# Antibody mutations against a CopG family transcriptional regulator

The target, a CopG family transcriptional regulator from Cyanobacteriota: MNDNQEIKITLSVGEVNQILDALGNLSYRQVYQLIGKIQRQAEDQLQPPANSHSIHPETKTVSE

The starting antibody Fv: VH: QVQLVQSGAEVKKPGASVKVSCKASGYSLIPYIVHWVRQAPGQGLEWMGRIFTTGTSIKYAPRLQDRVTMTRDTSTSTVYMELSSLRSEDTAVYYCAREEGDEPMAYWGQGTTVTVSS VL: DVVMTQSPLSLPVTLGQPASISCKSSQSLVDSDGNNLLHWFQQRPGQSPRRLIYKASNRSSGVPDRFSGSGSGTDFTLKISRVEAEDVGVYYCMQSYESPFTFGQGTRLEIK

The two are predicted to dock like this:
Amino acid sequence: MNDNQEIKITLSVGEVNQILDALGNLSYRQVYQLIGKIQRQAEDQLQPPANSHSIHPETKTVSE
Amino acid sequence: QVQLVQSGAEVKKPGASVKVSCKASGYSLIPYIVHWVRQAPGQGLEWMGRIFTTGTSIKYAPRLQDRVTMTRDTSTSTVYMELSSLRSEDTAVYYCAREEGDEPMAYWGQGTTVTVSS
Amino acid sequence: DVVMTQSPLSLPVTLGQPASISCKSSQSLVDSDGNNLLHWFQQRPGQSPRRLIYKASNRSSGVPDRFSGSGSGTDFTLKISRVEAEDVGVYYCMQSYESPFTFGQGTRLEIK
């Protein structure tokens, strides 16, 4: 098993924020990439995907 | 896109305090890092410190650590920088700047002019 | 504190000609993953700073490709291949390798 193997973990927003808070107390150069990765992955899941409301593009078309 | 909107210009007397706000447009449940950077007239940029918007992870520049306090509003999206015991050399434009991912200071506020005059 | 030294401090340039700005740090800015934690900002007259380059050589979104960054360790360079009128302003390097973050003194780019 190597350190680069990726896994998926399910966490609540509160748990993610707790992890980020703990990381923020460490040296910036040690954690900035990990903080950014966690933020990006969490933000992506909390925003509607592009065209997640496919109704919006199709609602604006006549075929709606 | 993320916009950072800062509070308006301030005029203060020496010995007073100033509190500048920085509000990110939009909504985020995920905390991020906000830096404060100031610029005296005709001078370069000076990093003052940064706050993670969780409110507990804060780092201050050693030159200012006895006079600067950074906080956040519990309703989120707004951070504050307070500078106490103001001196004339604290006259500057104060900027907030936010990281995006691993990219430091990707978004900047419009700046807040603080004038300290006797 | 990491001292960031820029040169030149004043850089008059003819339109359409290249420009080059040096930034030297008092210690290496290379992190354990090999990234150089050195960034470049542009401040146009009367405006907030704008990030041009992050981690020595990565161009920020919306920055023209005439801007490029290079260097490693302690020696870094920002280049503008063909200077345009809107490039007038002050350019700052900044390190995020250790707290406090520090900026260079700035390089004022002027036309003529």
């Amino acid at each position: 098993m190597n350190d680069n193997q990726e896994i998926k973990i399910t966490l609540s927003v509160g748990e993610v924020n707790q992890i980020l808070d703990a990381l923020g107390n460490l040296s910036y150069r040690q954690v900035y990439q990990l903080i950014g990765k966690i933020q990006r992955q969490a933000e992506d899941q909390l925003q509607p995907p592009a065209n997640s409301h496919s109704i919006h593009p199709e609602t604006k078309t006549v075929s709606e | 896109q993320v916009q950072l909107v800062q509070s308006g210009a301030e005029v203060k007397k020496p010995g007073a305090s100033v509190k500048v706000s920085c509000k990110a447009s939009g909504y985020s449940l995920i905390p991020y890092i906000v830096h404060w950077v100031r610029q005296a007239p005709g001078q370069g940029l000076e990093w003052m410190g940064r706050i993670f918007t969780t409110g507990t992870s804060i780092k201050y520049a050693p030159r200012l650590q006895d006079r600067v306090t950074m906080t956040r509003d519990t309703s989120t999206s707004t951070v504050y920088m307070e500078l106490s015991s103001l001196r004339s050399e604290d006259t500057a434009v104060y900027y907030c700047a936010r990281e995006e991912g691993d990219e430091p200071m990707a978004y900047w506020g419009q700046g807040t002019t603080v004038t300290v005059s006797s | 504190d990491v001292v960031m030294t820029q040169s030149p401090l004043s850089l008059p340039v003819t339109l359409g000609q290249p420009a080059s700005i040096s930034c030297k740090s008092s210690q290496s800015l290379v992190d354990s993953d090999g990234n150089n934690l050195l960034h470049w900002f542009q401040q146009r007259p009367g405006q907030s700073p704008r990030r041009l380059i992050y981690k020595a050589s990565n161009r920020s979104s919306g920055v023209p490709d005439r801007f490029s960054g290079s260097g490693s360790g302690t020696d870094f360079t920002l280049k503008i291949s063909r200077v345009e009128a809107e490039d007038v302003g002050v350019y700052y390097c900044m390190q995020s390798y250790e707290s406090p973050f520090t900026f260079g003194q700035g390089t004022r780019l002027e036309i003529k």

The site is mostly helical. Heavy chain (HC) loops meet target N17 to N25 and Q39 to L46, while CDR-H3 and the light chain (LC) gather around target Y28, R29, Y32 and Q33. Antibody residues are marked HC or LC and numbered sequentially along each chain; unmarked residues are the target's.

Every structure and outcome here comes from computation, not measurement. Each step is compared with the parent sequence, the best design so far, and only a mutation that raises predicted affinity is carried forward.

## Around target Y32 and the Q39 helix

Problem 1. What follows from L to Y at position 37 of the LC, in CDR-L1?

Solution. Predicted affinity is far lower. The leucine rests against target R29 and Y32. With tyrosine, the complex cannot be modelled reliably, so crowding by the larger ring is only a possible explanation.

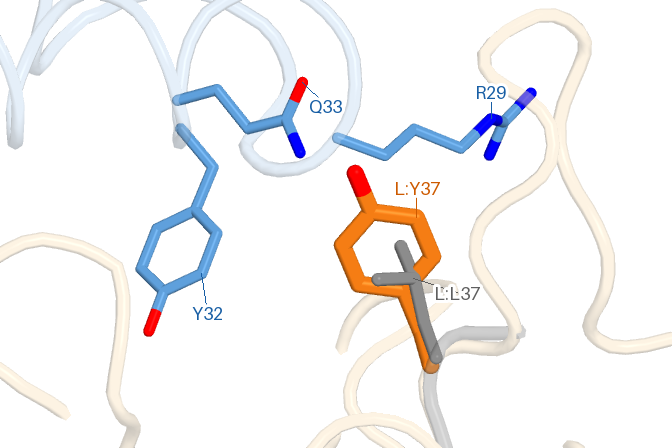
LC L to Y at position 37, with the old side chain gray, the new one orange, and target R29, Y32 and Q33 blue. These views use one predicted model apiece and draw its polar contacts as dashes; the description keeps to bonds found in a majority of the models.

Problem 2. How does D to Q at position 102 of the HC, in CDR-H3, fare?

Solution. Predicted affinity is about the same. Both side chains lie against target Y32, and the longer glutamine also reaches Q33. Neither the negative charge nor the extra reach seems important.

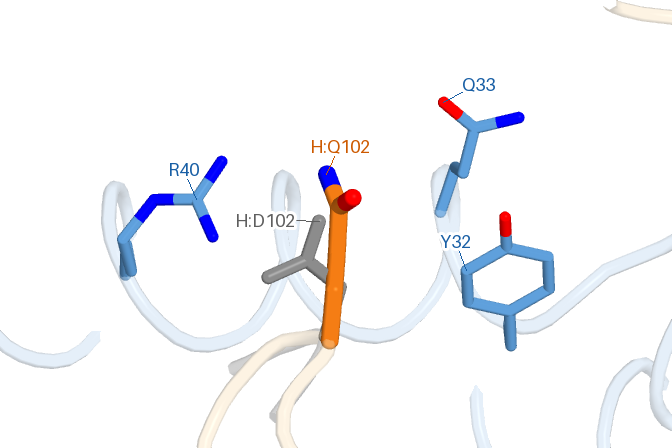
HC D to Q at position 102, with target Y32, Q33 and R40.

Problem 3. What is the effect of I to T at position 30 of the HC, in CDR-H1?

Solution. This step lowers predicted affinity. Isoleucine spans target Q39, A42, E43 and L46, whereas threonine keeps only E43. Neighbouring HC L29 also loses its backbone hydrogen bond to N17. A smaller, polar side chain probably covers this partly hydrophobic patch poorly.

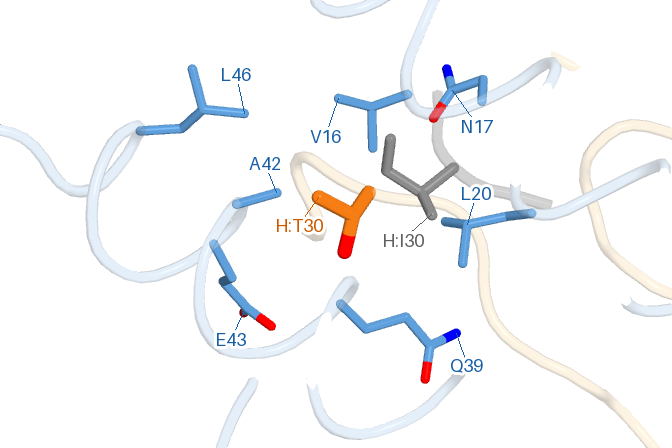
HC I to T at position 30, with target N17, Q39, A42, E43 and L46.

Problem 4. In CDR-H3, what comes of E to R at position 99 of the HC?

Solution. Predicted affinity is lower. Arginine retains glutamate's hydrogen bond and packing with target Y28, while also touching Y32 and bonding to its backbone. However, HC D102 loses contact with target Y32, and LC D33 loses its hydrogen bond to Q33. The long, positive side chain may gain its contacts at its neighbours' expense.

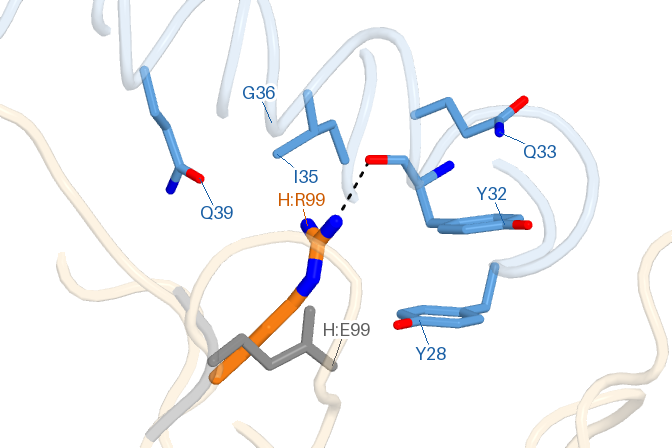
HC E to R at position 99, with target Y28, Y32 and Q33.

Problem 5. In the same loop, what does G to Y at position 101 of the HC do?

Solution. Predicted affinity is higher, and the mutation enters the parent sequence. Glycine only grazes target G36, Q39 and R40. Tyrosine settles against these and E43, with which it also forms a hydrogen bond. Target G36 has no side chain, which plausibly leaves room for a ring against the helix.

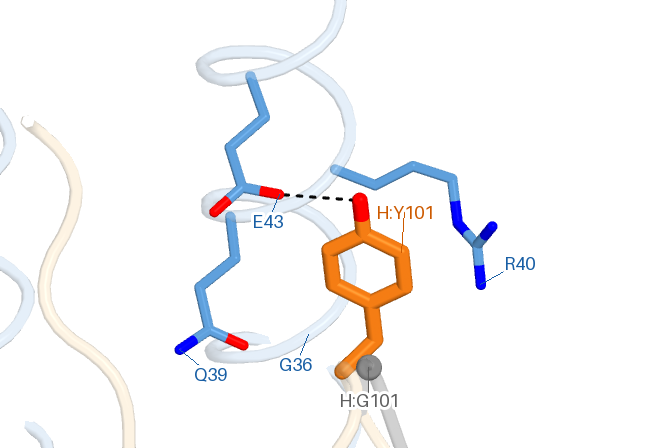
HC G to Y at position 101, with the old binder overlaid on the new pose beside target G36, Q39, R40 and E43.

Problem 6. Back in CDR-H1, how does I to V at position 30 of the HC compare?

Solution. There is little change in predicted affinity. Valine gives up target L46 but holds Q39, A42 and E43. Since valine and threonine are similar in size, nonpolar character appears to matter more here than length.

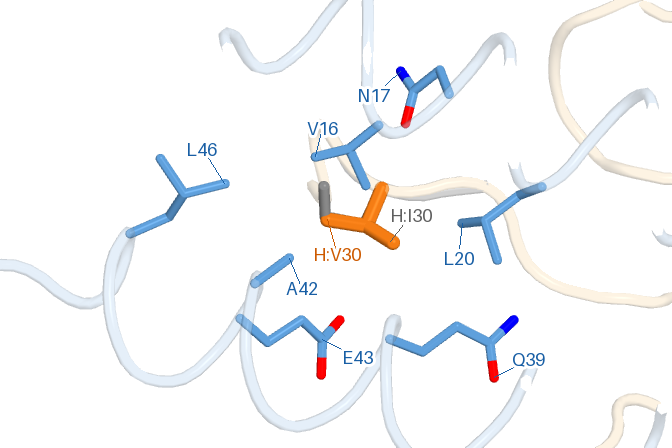
HC I to V at position 30, with target Q39, A42, E43 and L46.

## CDR-H2 and the LC loops

Problem 7. What results from T to S at position 56 of the HC, in CDR-H2?

Solution. Predicted affinity holds steady. Both residues carry a hydroxyl and hydrogen-bond to target D21, so threonine's methyl group seems dispensable.

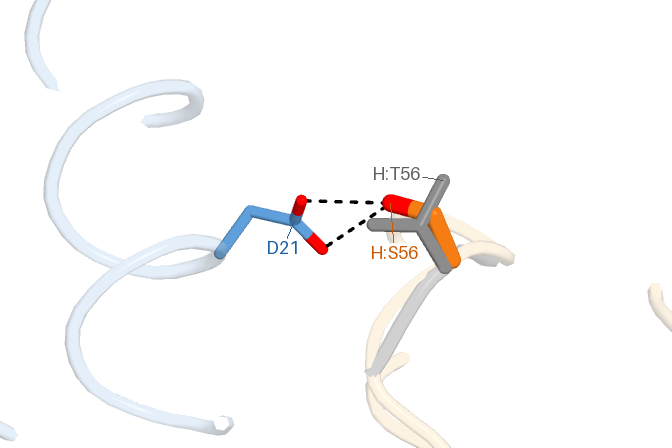
HC T to S at position 56, with target D21.

Problem 8. How does N to S at position 35 of the LC, in CDR-L1, fare?

Solution. The mutant has lower predicted affinity. Asparagine hydrogen-bonds to target Y32, while serine merely brushes Y32 and Q33. Serine is still polar, but probably too short to make the bond.

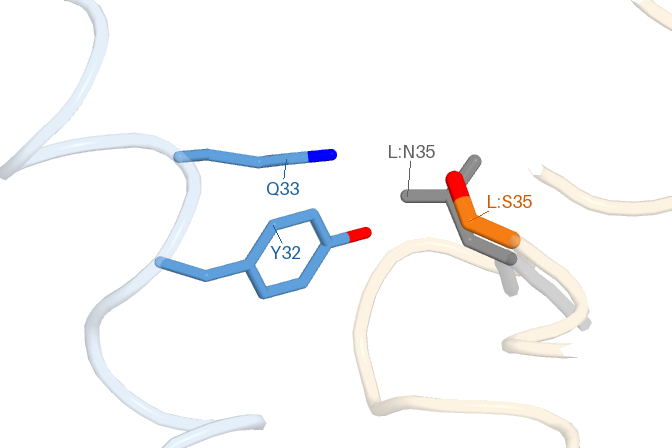
LC N to S at position 35, with target Y32 and Q33.

Problem 9. What happens with E to D at position 98 of the LC, in CDR-L3?

Solution. Predicted affinity is essentially unchanged. Either acid forms a salt bridge with target R29. The binding pose shifts, perhaps helping the shorter aspartate keep that pairing.

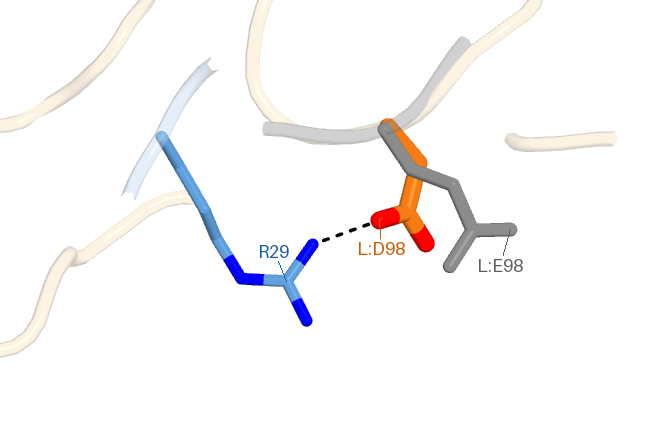
LC E to D at position 98, with target R29.

Problem 10. In CDR-L2, what follows from K to F at position 55 of the LC?

Solution. Predicted affinity stays level. In the parent sequence, lysine makes only glancing contact with target Y32. Phenylalanine packs against it, but the hydrogen bond from LC D33 to Q33 disappears. The gain and loss may cancel.

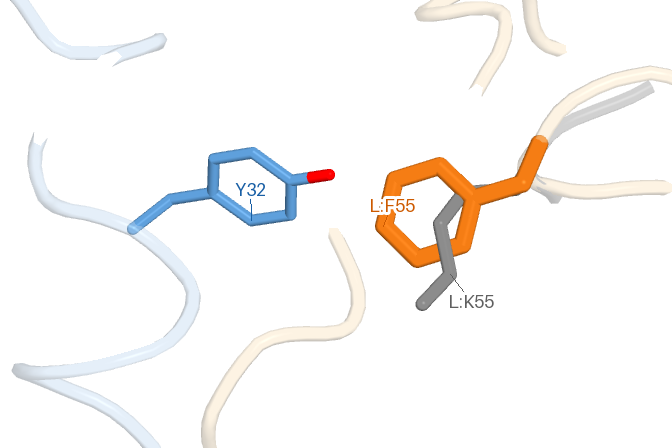
LC K to F at position 55, with target Y32.

Problem 11. What does S to H at position 57 of the HC, in CDR-H2, do?

Solution. It gives lower predicted affinity. Serine sits against target G24, hydrogen-bonds to that residue's backbone, and uses its own backbone to bond with D21. Histidine spreads over D21, G24 and N25, bonding to N25 and the D21 backbone. The bond to G24 goes, and HC R50 loses its own bond there while gaining contact with Y28. The ring may be too bulky for a close approach to G24.

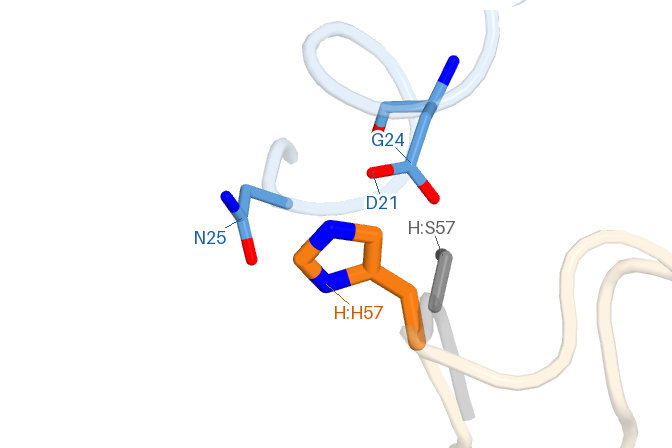
HC S to H at position 57, with target D21, G24 and N25.

## CDR-H3 and the surface near target G24 and Y28

Problem 12. How does E to N at position 99 of the HC, in CDR-H3, compare?

Solution. Predicted affinity comes out higher, making this the new parent sequence. Asparagine keeps the hydrogen bond to target Y28 without glutamate's packing, and the pose shifts. The contacts alone do not explain the gain. Taken with arginine's result, it suggests that a compact, neutral side chain fits better than a longer, charged one.

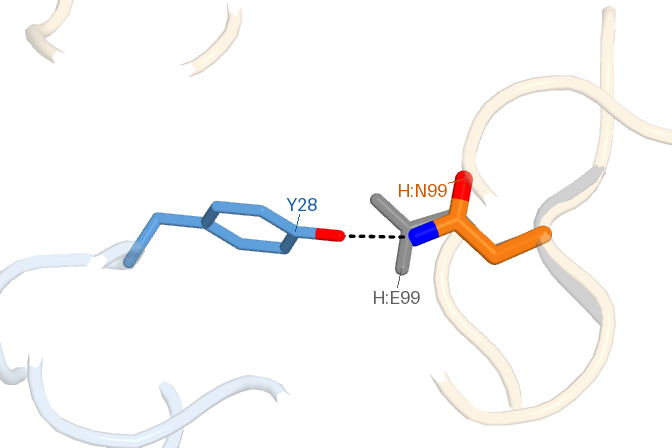
HC E to N at position 99, with the old binder overlaid on the new pose beside target Y28.

Problem 13. Next along the loop, what comes of E to Y at position 100 of the HC?

Solution. Predicted affinity hardly moves. Glutamate has no persistent target contact. Tyrosine hydrogen-bonds to target H56 and leans on H56 and P57, while HC Y32 loses a hydrogen bond to E43. The new partners lie near the target's C terminus, which may be too mobile to offer much.

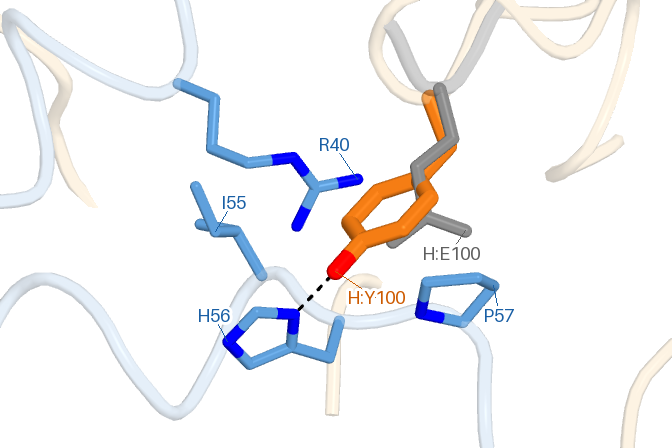
HC E to Y at position 100, with target R40, I55, H56 and P57.

Problem 14. What is the effect of R to S at position 50 of the HC, in CDR-H2?

Solution. The two sequences have similar predicted affinity. Arginine hydrogen-bonds to the backbone of target G24, whereas serine makes no lasting contact. That bond appears expendable, so its loss alone is unlikely to explain step 11.

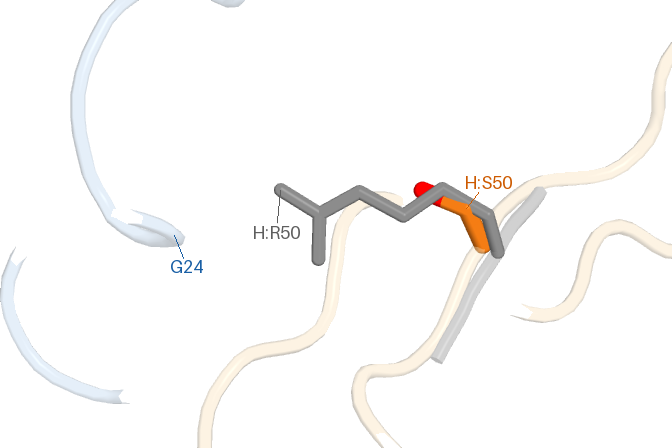
HC R to S at position 50, with target G24.

## CDR-H1 and CDR-L3

Problem 15. What results from P to S at position 31 of the HC, in CDR-H1?

Solution. Predicted affinity is higher, so the parent sequence takes up the serine. Proline lies against target N17 and L20, with a backbone hydrogen bond to Q39. Serine gives up that packing but bonds through its backbone to both N17 and Q39. Unlike proline, it has a backbone NH and more freedom to turn, which may help the loop settle.

Contacts also change elsewhere. HC L29 gains target V13 and HC T56 adds a backbone bond to D21, while HC F52 leaves I35 and HC T54 loses its bond and packing with D21. The benefit therefore cannot be assigned to one bond.

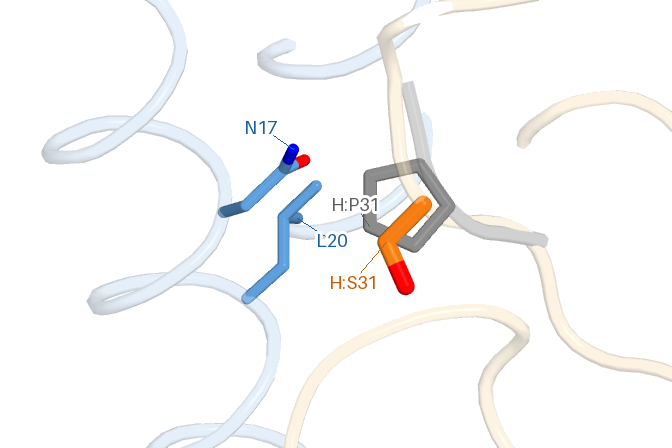
HC P to S at position 31, with target N17 and L20.

Problem 16. In the same loop, how does S to R at position 28 of the HC fare?

Solution. Predicted affinity remains about the same. Serine's hydrogen bond to target E43 becomes a salt bridge with added packing. HC Y101 regains its contacts with E43, but HC Y32 loses its bond there and its packing against Q39. HC I30 replaces HC L29 against V13. These exchanges seem to balance.

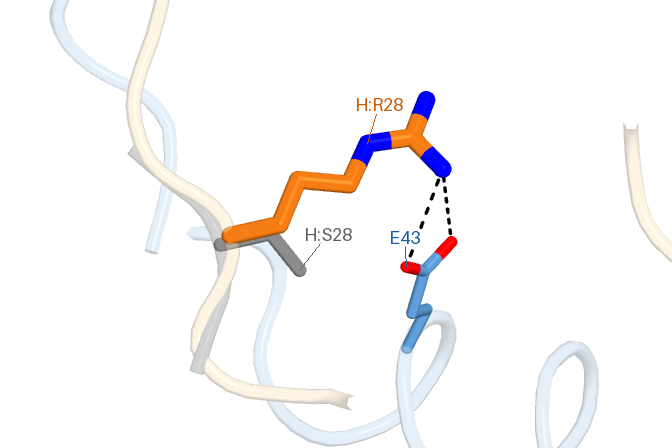
HC S to R at position 28, with target E43.

Problem 17. What happens with S to L at position 96 of the LC, in CDR-L3?

Solution. No clear change in predicted affinity follows. Both residues rest against target Y28, and HC F52 recovers contact with I35. Leucine finds no new partner, so its extra bulk seems tolerated without adding much.

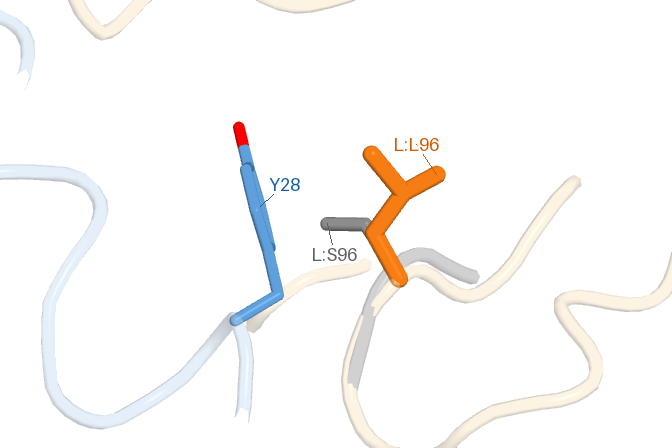
LC S to L at position 96, with target Y28.

## The whole interface

The best design comes from step 15 and has far higher predicted affinity than the start. It carries three HC mutations: G to Y at position 101, E to N at position 99, and P to S at position 31.

Its sequence: VH: QVQLVQSGAEVKKPGASVKVSCKASGYSLISYIVHWVRQAPGQGLEWMGRIFTTGTSIKYAPRLQDRVTMTRDTSTSTVYMELSSLRSEDTAVYYCARNEYDEPMAYWGQGTTVTVSS VL: DVVMTQSPLSLPVTLGQPASISCKSSQSLVDSDGNNLLHWFQQRPGQSPRRLIYKASNRSSGVPDRFSGSGSGTDFTLKISRVEAEDVGVYYCMQSYESPFTFGQGTRLEIK

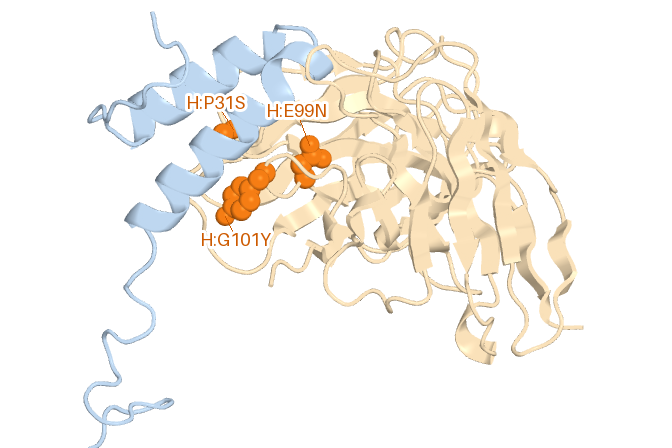
The final complex, with the target pale blue, the binder pale orange, and side chains that differ from the start as orange spheres.

Along the target helices, the predictions favor tyrosine at HC 101 to cover G36, Q39 and R40, and nonpolar isoleucine or valine at HC 30. They prefer serine to proline at HC 31, where the backbone bonds to N17 and Q39, and small hydroxyl residues do well at HC 56 and HC 57, beside D21 and G24.

Around target Y28 and Y32, they favor hydrogen-bonding asparagines at HC 99 and LC 35, with leucine at LC 37. They argue against bulky rings at LC 37 or HC 57, arginine at HC 99, polar threonine at HC 30, and shortening LC 35 to serine. Extra contacts alone do not ensure higher predicted affinity, especially when neighbouring residues lose theirs.